A tyrosine flanked by leucines, isoleucines and arginines marks the site considered here on protein GlcG from Arthrobacter. The binder is a 66-residue helical minibinder. All structures are models, and each verdict on whether a substitution strengthens, weakens or maintains binding comes from computation rather than measurement.

Target sequence: MYERPTLSHEAASGIMQAVLGSTHHQNGAPAGVACAIVGSLGELIAFGAQDGCGALPRKLASRKAYTSLILRRTTTEVKAAVDAGQIDMDRLNDPELAPMPGGAPLLVDGVIVGAIGISGLPPADDAAIAEEAAAAFNVTTTGSAASQTMQ

Starting binder sequence: MFSREEVFRELEKLMREYGQDLDDLYEKFDYLLRAYRKSAARGEAKSPEAAKRVIREIFEIVFVPA

In silico complex, binder last:
């Protein structure tokens, strides 16, 4: 039996709710972002969007998460590699990929178990939100037994 | 165009070349095979040498981060 850590629905929902609950403009209004969490096979586990989020960001959030999972890096890094001519996205011929900042892998003990995607703000802001959420998740799994479980 | 089995053997060879754990073989094979077949359908893998290059390129993009 081959076993790998998997991202539970509860963990994915927790990450998503933390992002959507804390992402606001300076005046306290929701920023209008969409957040998607995919699992280790690329399956969508959780999705939500703040009021004011447009149709396109809703679609892009899941694609950014998927891209980060498949290419095993942040989509900021993917975009940089594409811009540098190091990756030919046409080679993959996968229309679900979106090499746009805002995606980050979710890791447990160095193993990718899923990815998060954020869309609805300028690219650097989407990336910061995704990468900060991923960093917060990844750190909570490095402690001693059980005391640092996923949040 | 390489058969499913030939693509599998190429992936296994690349995983050994890059020192990757073969326990991940099934996760990597399905995506790589689909991407390879799309490239082959576009006429980009007409010789054994071209097929190997396409497979290696996909592998390096997807499974070998910079």
């Amino acid at each position: 039996m081959y076993e790998r850590p998997t991202l539970s629905h509860e963990a994915a929902s927790g990450i998503m709710q933390a992002v959507l609950g804390s992402t606001h403009h300076q005046n306290g209004a929701p920023a209008g972002v969409a957040c998607a969490i995919v699992g280790s096979l690329g399956e969508l586990i959780a999705f939500g969007a703040q009021d004011g989020c447009g149709a396109l960001p809703r679609k892009l959030a899941s694609r950014k998460a998927y891209t980060s999972l498949i290419l095993r890096r942040t989509t900021t890094e993917v975009k940089a590699a594409v811009d540098a001519g190091q990756i030919d996205m046409d080679r993959l011929n996968d229309p679900e990929l979106a090499p746009m900042p805002g995606g980050a892998p979710l890791l447990v003990d160095g193993v990718i178990v899923g990815a998060i995607g954020i869309s609805g703000l300028p690219p650097a802001d989407d990336a910061a939100i995704a990468e900060e959420a991923a960093a917060a998740f990844n750190v909570t799994t490095t402690g001693s037994a059980a005391s640092q479980t996923m949040q | 165009m390489f058969s499913r089995e030939e693509v599998f053997r190429e992936l296994e060879k690349l995983m050994r070349e890059y020192g990757q754990d073969l326990d991940d073989l099934y996760e990597k094979f399905d995506y790589l095979l689909r991407a390879y077949r799309k490239s082959a359908a576009r006429g980009e893998a007409k010789s054994p040498e071209a097929a190997k290059r396409v497979i290696r390129e996909i592998f390096e993009i997807v499974f070998v981060p910079a």

Each step alters the running best and is compared with it. Substituted residues always belong to the binder.

## Step 1: position 31

The first substitution is phenylalanine in place of Tyr31, in the binder's second helix. The starting design has no reliable placement on the target, so the tyrosine has no assignable contacts.

Predicted affinity rises sharply, and the variant becomes the running best. Phe31 rests against the target's Ile70, Leu92, Asp94 and Leu97. This patch is mostly nonpolar, so it probably suits a ring without a hydroxyl, which is costly to bury unless it finds a hydrogen-bond partner.

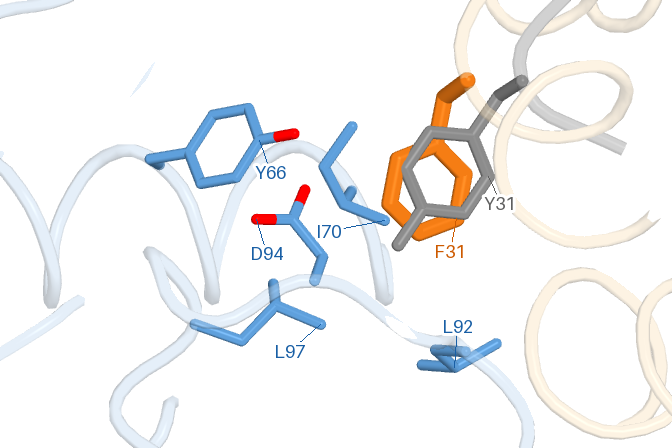
Phenylalanine (new side chain, orange) in place of Tyr31 (old side chain, gray), with target residues Tyr66, Ile70, Leu92, Asp94 and Leu97 in blue. Each close-up shows one of several predicted models, with close polar atoms joined by dashes; the text counts only contacts that most of the models share.

## Step 2: positions 23 and 42

Glycine in place of Asp23 is paired with lysine in place of Arg42, both in the second helix. Asp23 lies against the target's Tyr2 and Arg4, with a backbone hydrogen bond to Arg4. Arg42 hydrogen-bonds to the target's Asn93 and sits near the like-charged Arg91.

Predicted affinity falls steeply, and the pair is dropped. The variant cannot be placed with confidence. Weakening contacts at both ends of the helix may be responsible, but neither substitution can be singled out.

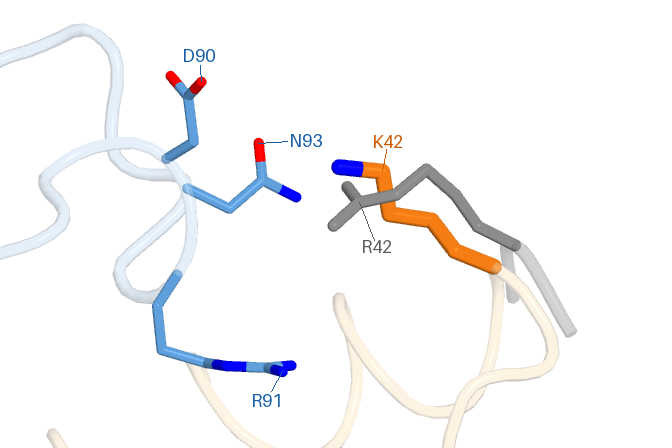
Lysine in place of Arg42, with target Asp90, Arg91 and Asn93.

## Step 3: positions 23 and 27

Glycine in place of Asp23 now comes with aspartate in place of Glu27, one turn along the helix. Both original residues meet the target's Tyr2 and Arg4. Glu27 hydrogen-bonds to the former, forms a salt bridge with the latter, and packs against Arg4 and Leu41.

Again there is a large fall in predicted affinity, with no dependable pose, and the running best stands. Both substitutions shorten side chains facing the target's N-terminal segment, which may loosen the hold there.

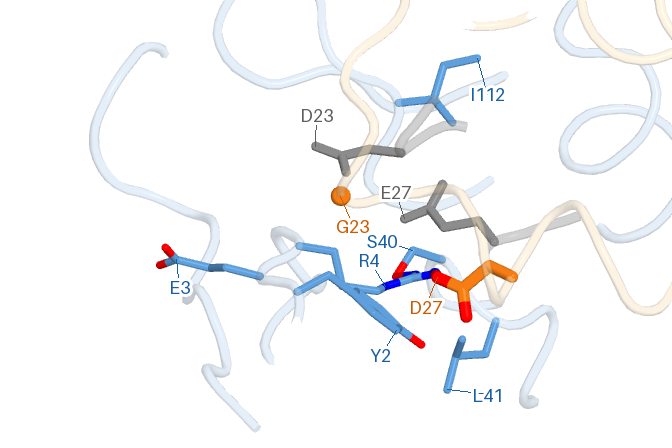
Aspartate in place of Glu27 and glycine in place of Asp23, with target Tyr2, Arg4, Ser40 and Leu41.

## Step 4: position 58

Valine is tried in place of Ile58, a third-helix residue that leans on the target's Arg91.

Predicted affinity falls a long way, and isoleucine stays. No convincing pose remains. A single methylene may matter to the fit against Arg91 or to the packing of the binder's own helices, but the modest original contact does not explain so large an effect.

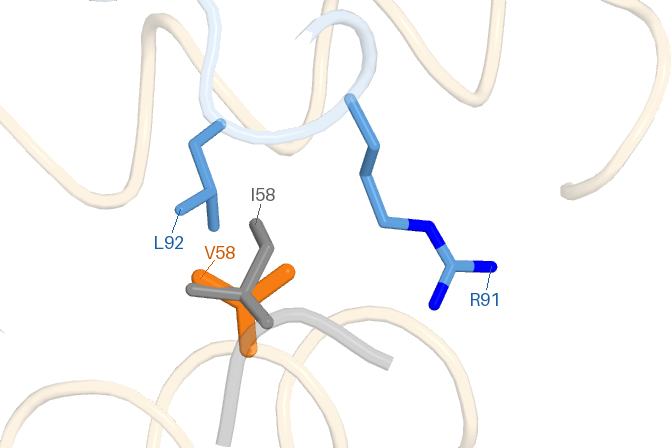
Valine in place of Ile58, with target Arg91 and Leu92.

## Step 5: position 27

Aspartate in place of Glu27 is tested alone. The glutamate still reaches the target's Tyr2, Arg4 and Leu41.

The result is a steep fall in predicted affinity and an uncertain placement, so glutamate is retained. This substitution is therefore enough to produce a loss like that of step 3. Aspartate has the same charge but less reach, on which this particular design seems to depend.

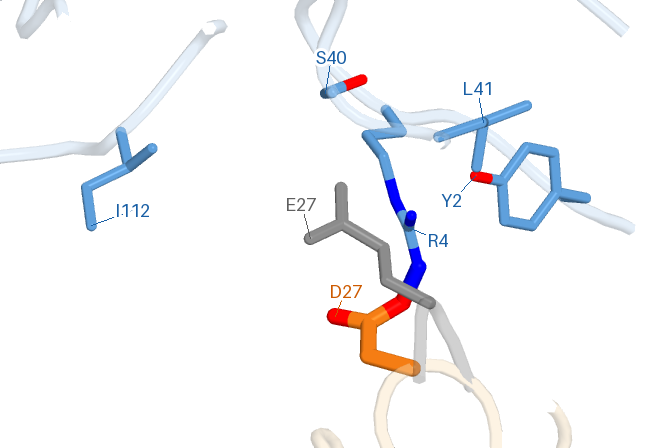
Aspartate in place of Glu27, with target Tyr2, Arg4, Ser40 and Leu41.

## Step 6: positions 38 and 66

This step combines histidine in place of Lys38, in the second helix, with asparagine in place of Ala66, at the C-terminus. Lys38 packs against the target's Asn93 and hydrogen-bonds to its backbone. Ala66 touches the target's Gln86.

Predicted affinity rises, and both substitutions are carried forward. His38 hydrogen-bonds to the backbone of Asp90 and to Asn93, and packs against Arg91 and Asn93, while Asn66 keeps the Gln86 contact. Elsewhere, the binder's Val54 and Ile58 leave Arg91, its Val62 and Lys28 approach Arg72, and its Glu27 shifts its packing from Arg4 to Ser40. The histidine's richer contacts suggest a cause, although this step cannot apportion the gain.

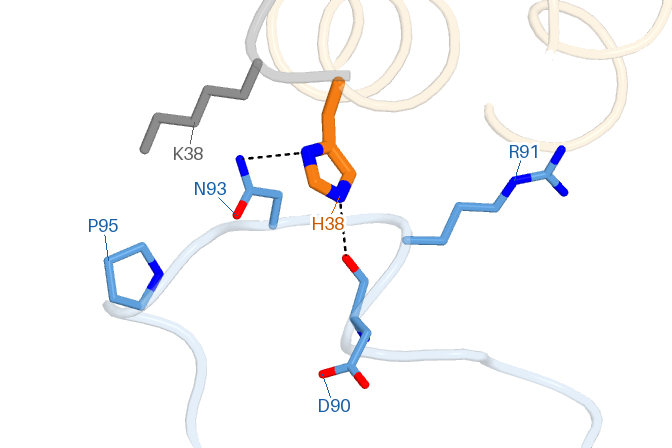
Histidine in place of Lys38, with target Asp90, Arg91 and Asn93.

## Step 7: position 28

Glutamine is introduced in place of Lys28, in the second helix. The lysine lies against the target's Ile70, with its positive charge close to that of Arg72.

With a further rise in predicted affinity, the variant becomes the running best. Gln28 preserves the packing on Ile70 and hydrogen-bonds both to that residue's backbone and to Arg72. The likely benefit is that a neutral amide, able to donate and accept hydrogen bonds, turns a repulsive neighbor into a partner.

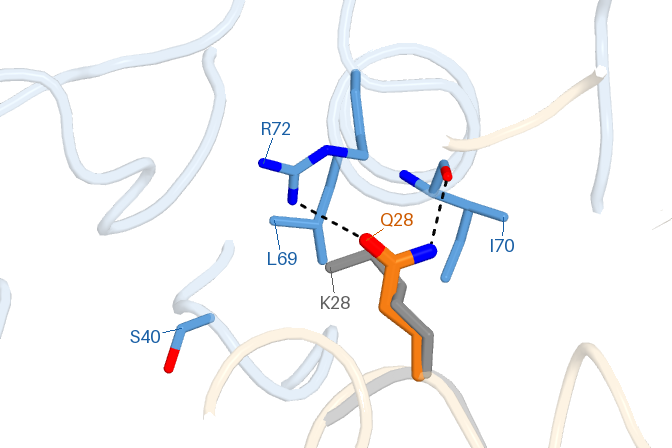
Glutamine in place of Lys28, with target Leu69, Ile70 and Arg72.

## Step 8: position 62

The substitution is aspartate in place of Val62, which packs from the third helix against the target's Arg72.

Predicted affinity falls sharply, the pose becomes unreliable, and valine is kept. An acid beside an arginine can look attractive, but much of an arginine side chain is hydrocarbon. Valine probably offers a nonpolar surface to that part, where a carboxylate would shed water without adequate compensation.

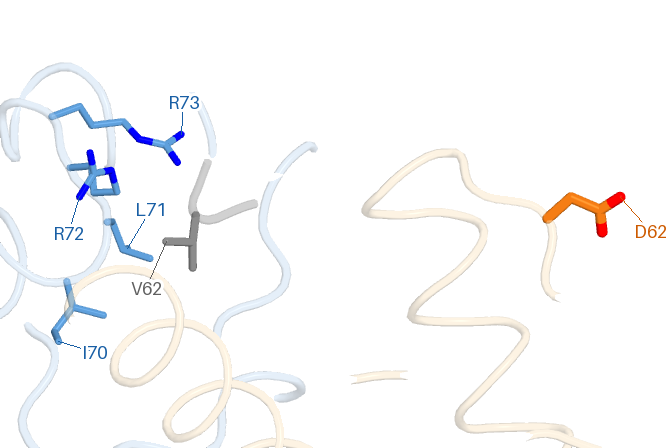
Aspartate in place of Val62, with the variant laid onto the earlier design's pose beside target Ile70, Leu71, Arg72 and Arg73.

## Step 9: position 38

Lysine in place of His38 restores the starting residue while leaving Asn66 as it is. The histidine engages the target's Asp90, Arg91 and Asn93.

Predicted affinity falls, so histidine remains. Lys38 contacts only Asn93, by packing and a hydrogen bond to its backbone. The binder's Ile58 and Ile61 move against Arg91 as Glu57 loses its packing there. This isolated reversal supports a contribution from histidine in step 6, plausibly because its compact ring both packs and hydrogen-bonds across this stretch of the target.

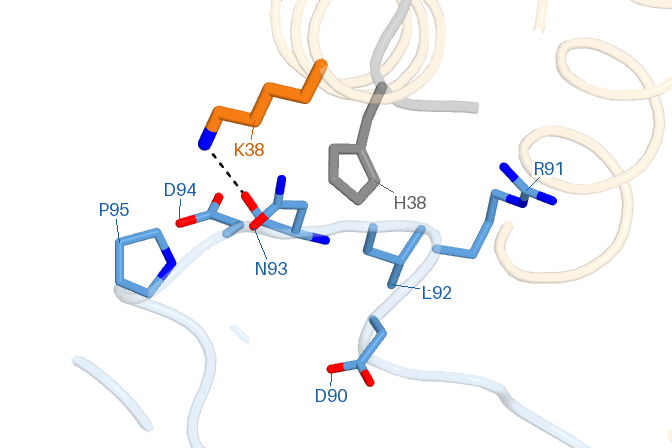
Lysine in place of His38, with target Asp90, Arg91, Asn93 and Asp94.

## Step 10: position 27

Aspartate in place of Glu27 is revisited with His38, Asn66 and Gln28 present. The glutamate now forms a salt bridge with the target's Arg4, hydrogen-bonds to Ser40 and packs against Leu41.

This time predicted affinity is essentially unchanged, and the running best keeps glutamate. Asp27 retains only the Leu41 contact. The contrast with step 5 suggests that an interface better supported elsewhere depends less on the reach of this side chain.

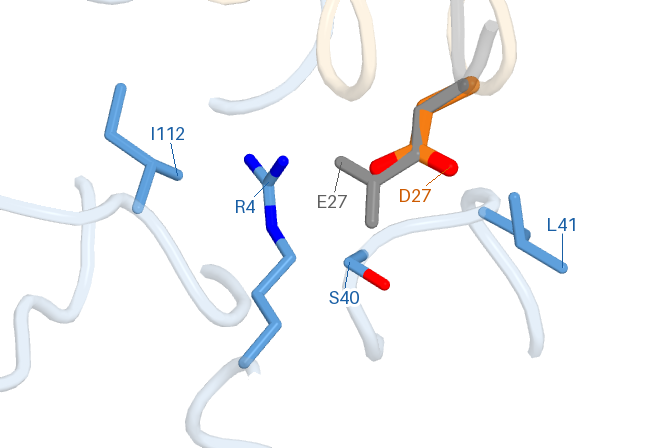
Aspartate in place of Glu27, with target Arg4, Ser40 and Leu41.

## Step 11: positions 23 and 26

Glycine in place of Asp23 is combined with leucine in place of Tyr26, both in the second helix. Asp23 rests on the target's Tyr2 and Arg4, whereas Tyr26 has no persistent contact with the target.

Predicted affinity rises, and the pair enters the running best. Gly23 only grazes Arg4, and Leu26 makes no lasting contact either. The contacts do not explain the gain, and neither substitution can be credited alone. Glycine at position 23 is evidently acceptable in this setting, despite steps 2 and 3.

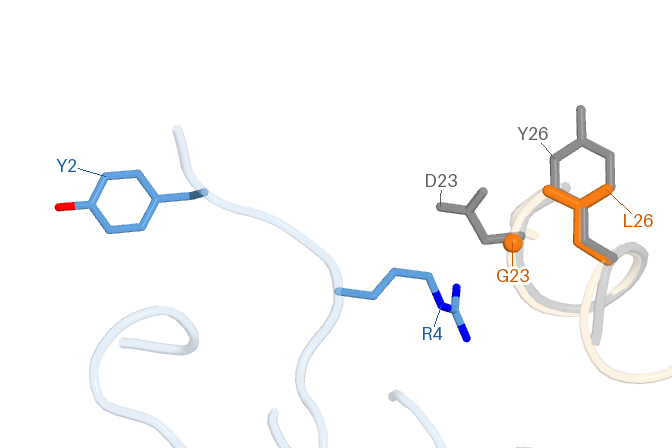
Glycine in place of Asp23 and leucine in place of Tyr26, with target Tyr2 and Arg4.

## Step 12: positions 27 and 38

Aspartate in place of Glu27 accompanies lysine in place of His38. Glu27 meets the target's Arg4, Ser40 and Leu41, and His38 meets Asp90, Arg91 and Asn93.

A fall in predicted affinity rules out the pair. Asp27 keeps the Arg4 salt bridge and Leu41 packing but misses Ser40, while Lys38 is confined to Asn93. Given steps 9 and 10, the lysine is the likelier cause.

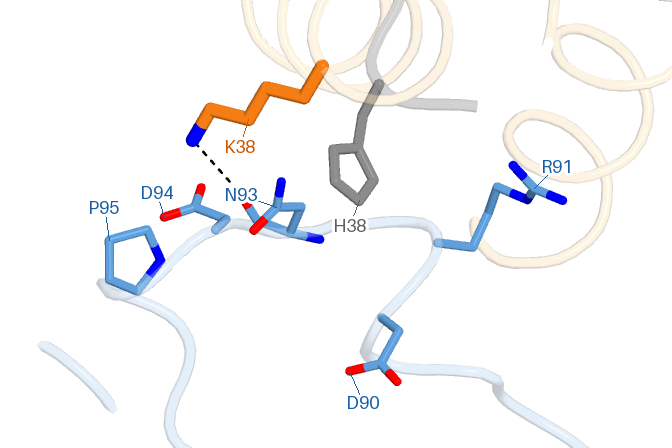
Lysine in place of His38, with target Asp90, Arg91 and Asn93.

## Step 13: position 24

Glutamate is tried in place of Asp24. From the second helix, the aspartate forms salt bridges with the target's Arg4 and Arg72 and also packs against Arg72.

Predicted affinity falls, and aspartate is retained. Glu24 preserves the salt bridges, but its packing on Arg72 is lost, as is the hydrogen bond from the binder's Gln28 to that arginine. The longer acid probably disturbs an arrangement that lets Arg72 engage both binder residues.

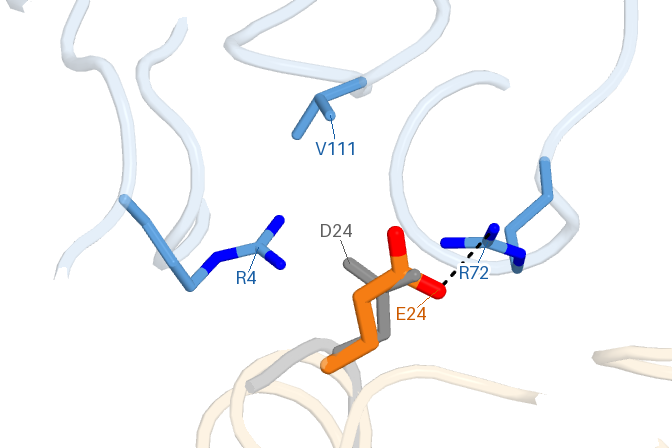
Glutamate in place of Asp24, with target Arg4, Arg72 and Val111.

## Step 14: position 38

Lysine in place of His38 is tested alone on the design carrying Gly23 and Leu26. The histidine still spans the target's Asp90, Arg91 and Asn93.

As in step 9, predicted affinity falls and histidine stays. Lys38 again holds only Asn93, and the salt bridge between the binder's Arg34 and the target's Asp94 disappears. New packing by the binder's Ile58 and Ile61 on Arg91, and by Asn66 on Gln86, apparently fails to compensate.

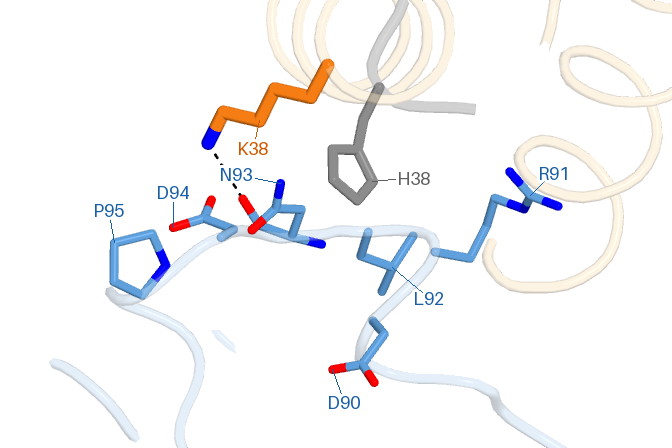
Lysine in place of His38, with target Asp90, Arg91, Asn93 and Asp94.

## Step 15: position 31

Next comes leucine in place of Phe31, whose ring contacts the target's Ile70, Leu92, Asp94 and Leu97.

The fall in predicted affinity is large, and phenylalanine is kept. Leu31 reaches only Ile70, and the binder's Gln28 loses its hydrogen bond to Arg72. Together with step 1, this suggests that the patch needs a side chain both nonpolar and broad: leucine is too small to span it, and tyrosine adds an ill-suited hydroxyl.

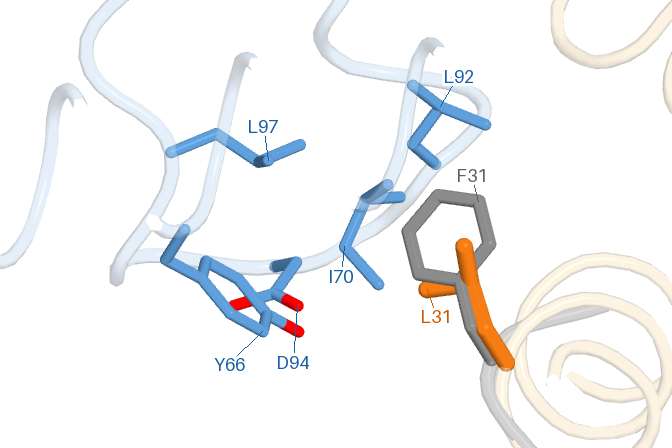
Leucine in place of Phe31, with target Tyr66, Ile70, Leu92, Asp94 and Leu97.

## Step 16: position 42

Lysine in place of Arg42 is examined by itself. In the running best, this arginine only brushes the target's Asp90 and Arg91.

Predicted affinity holds about level, and the variant is not adopted. Lys42 has no sustained target contact, and the binder's Ala35 loses its packing on Leu92 at no evident cost. Position 42 appears peripheral here, although that does not settle its role in the earlier design of step 2.

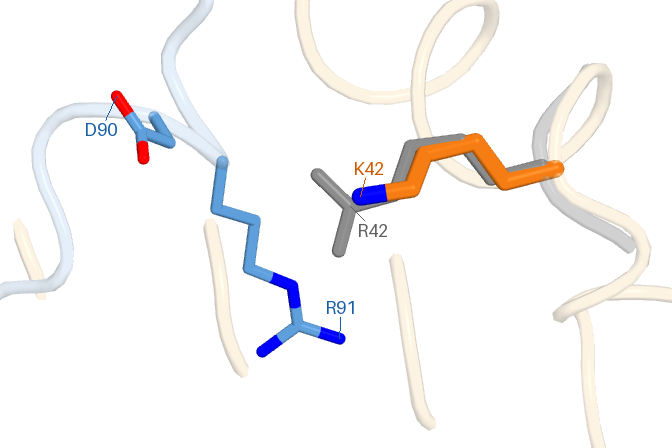
Lysine in place of Arg42, with target Asp90 and Arg91.

## Step 17: positions 38 and 42

The design receives lysine in place of His38 and lysine in place of Arg42. The histidine engages the target's Asp90, Arg91 and Asn93, while the arginine skims Asp90 and Arg91.

Predicted affinity falls, leaving the running best as it is. Lys38 contacts only Asn93, Lys42 grazes Asp90 and Asn93, and the binder's Ile58 and Ile61 again settle against Arg91. The separate tests in steps 14 and 16 point to the loss of histidine as the cause.

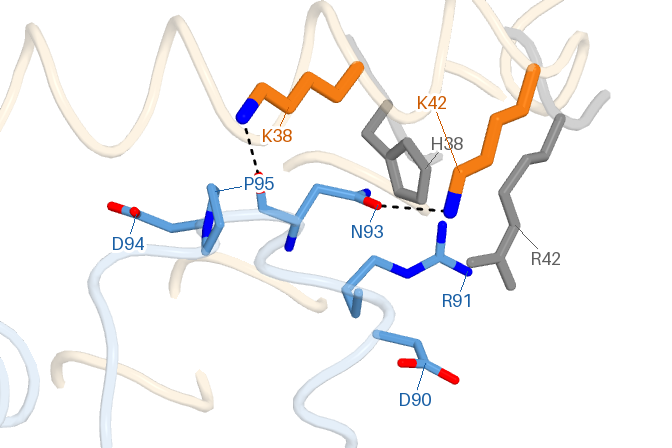
Lysine in place of both His38 and Arg42, with target Asp90, Arg91 and Asn93.

## Step 18: positions 42 and 61

Lysine in place of Arg42, which lightly touches the target's Asp90 and Arg91, is joined by leucine in place of Ile61. This third-helix isoleucine packs against the target's Ile87 and Leu92 and makes a backbone hydrogen bond to Arg73.

The combination is set aside after a fall in predicted affinity. Lys42 makes no regular contact, and Leu61 keeps Arg73 and Ile87 but loses Leu92. Because the lysine alone has little effect, the leucine is the probable cause, its different branching perhaps fitting the nonpolar surface less closely.

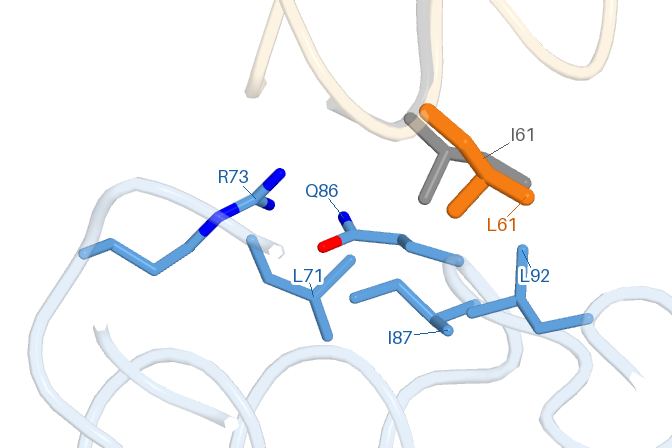
Leucine in place of Ile61, with target Arg73, Ile87 and Leu92.

## Step 19: positions 35 and 63

Isoleucine in place of Ala35, in the second helix, is paired with tyrosine in place of Phe63, in the third. Ala35 packs against the target's Leu92, and Phe63 against its Arg72.

Predicted affinity falls, and neither substitution is kept. Each new residue retains its predecessor's partner, but the binder's Phe31 loses Leu92, and its Gln28 loses both the packing on Ile70 and the hydrogen bond to Arg72. The bulkier isoleucine may push the second helix away from the target, although an effect of the tyrosine cannot be excluded.

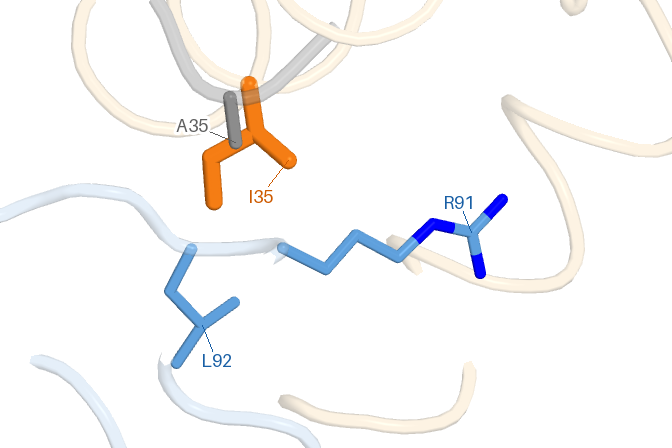
Isoleucine in place of Ala35, with target Arg91 and Leu92.

## The resulting design and the target's preferences

The overall best is the design from step 11, which differs from the start by Gly23, Leu26, Gln28, Phe31, His38 and Asn66. Its predicted affinity is far higher than that of the start, and its interface is modelled with confidence.

Final binder sequence: MFSREEVFRELEKLMREYGQDLGDLLEQFDFLLRAYRHSAARGEAKSPEAAKRVIREIFEIVFVPN

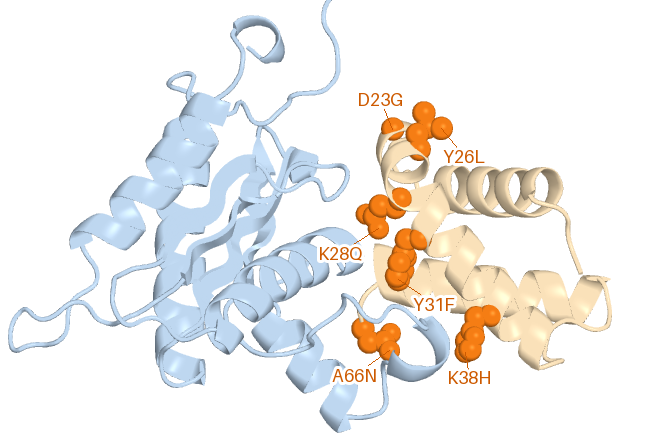
The whole final complex, with the target in pale blue, the binder in pale orange and side chains that differ from the start as orange spheres.

The predictions favor a nonpolar center on the target's Ile70, Ile87, Leu92 and Leu97, covered by phenylalanine at binder position 31 and isoleucine at 61. Alanine at 35 adjoins this center, though the evidence for keeping it small comes only from a paired substitution. Beside it, histidine at 38 is consistently preferred to lysine against the target's Asp90, Arg91 and Asn93.

Around the target's arginines, the models favor a precise mixture. Arg72 is served by a short acid at binder position 24, a neutral amide at 28, and nonpolar packing from Val62 and Phe63. Arg4 pairs with the binder's Asp21, Asp24 and Glu27, and Arg91 with its Glu44 and Glu57, while the binder's Arg34 meets the target's Asp94. Of these other charged residues, only Glu27 is tested, and its length seems to matter less once the interface is established.

The predictions argue against tyrosine or leucine at 31, a positive charge at 28, a longer acid at 24, an acid at 62 and, in the early design where it is tested, valine at 58. Overall, they favor side chains whose length and shape fit the site as well as their charge does.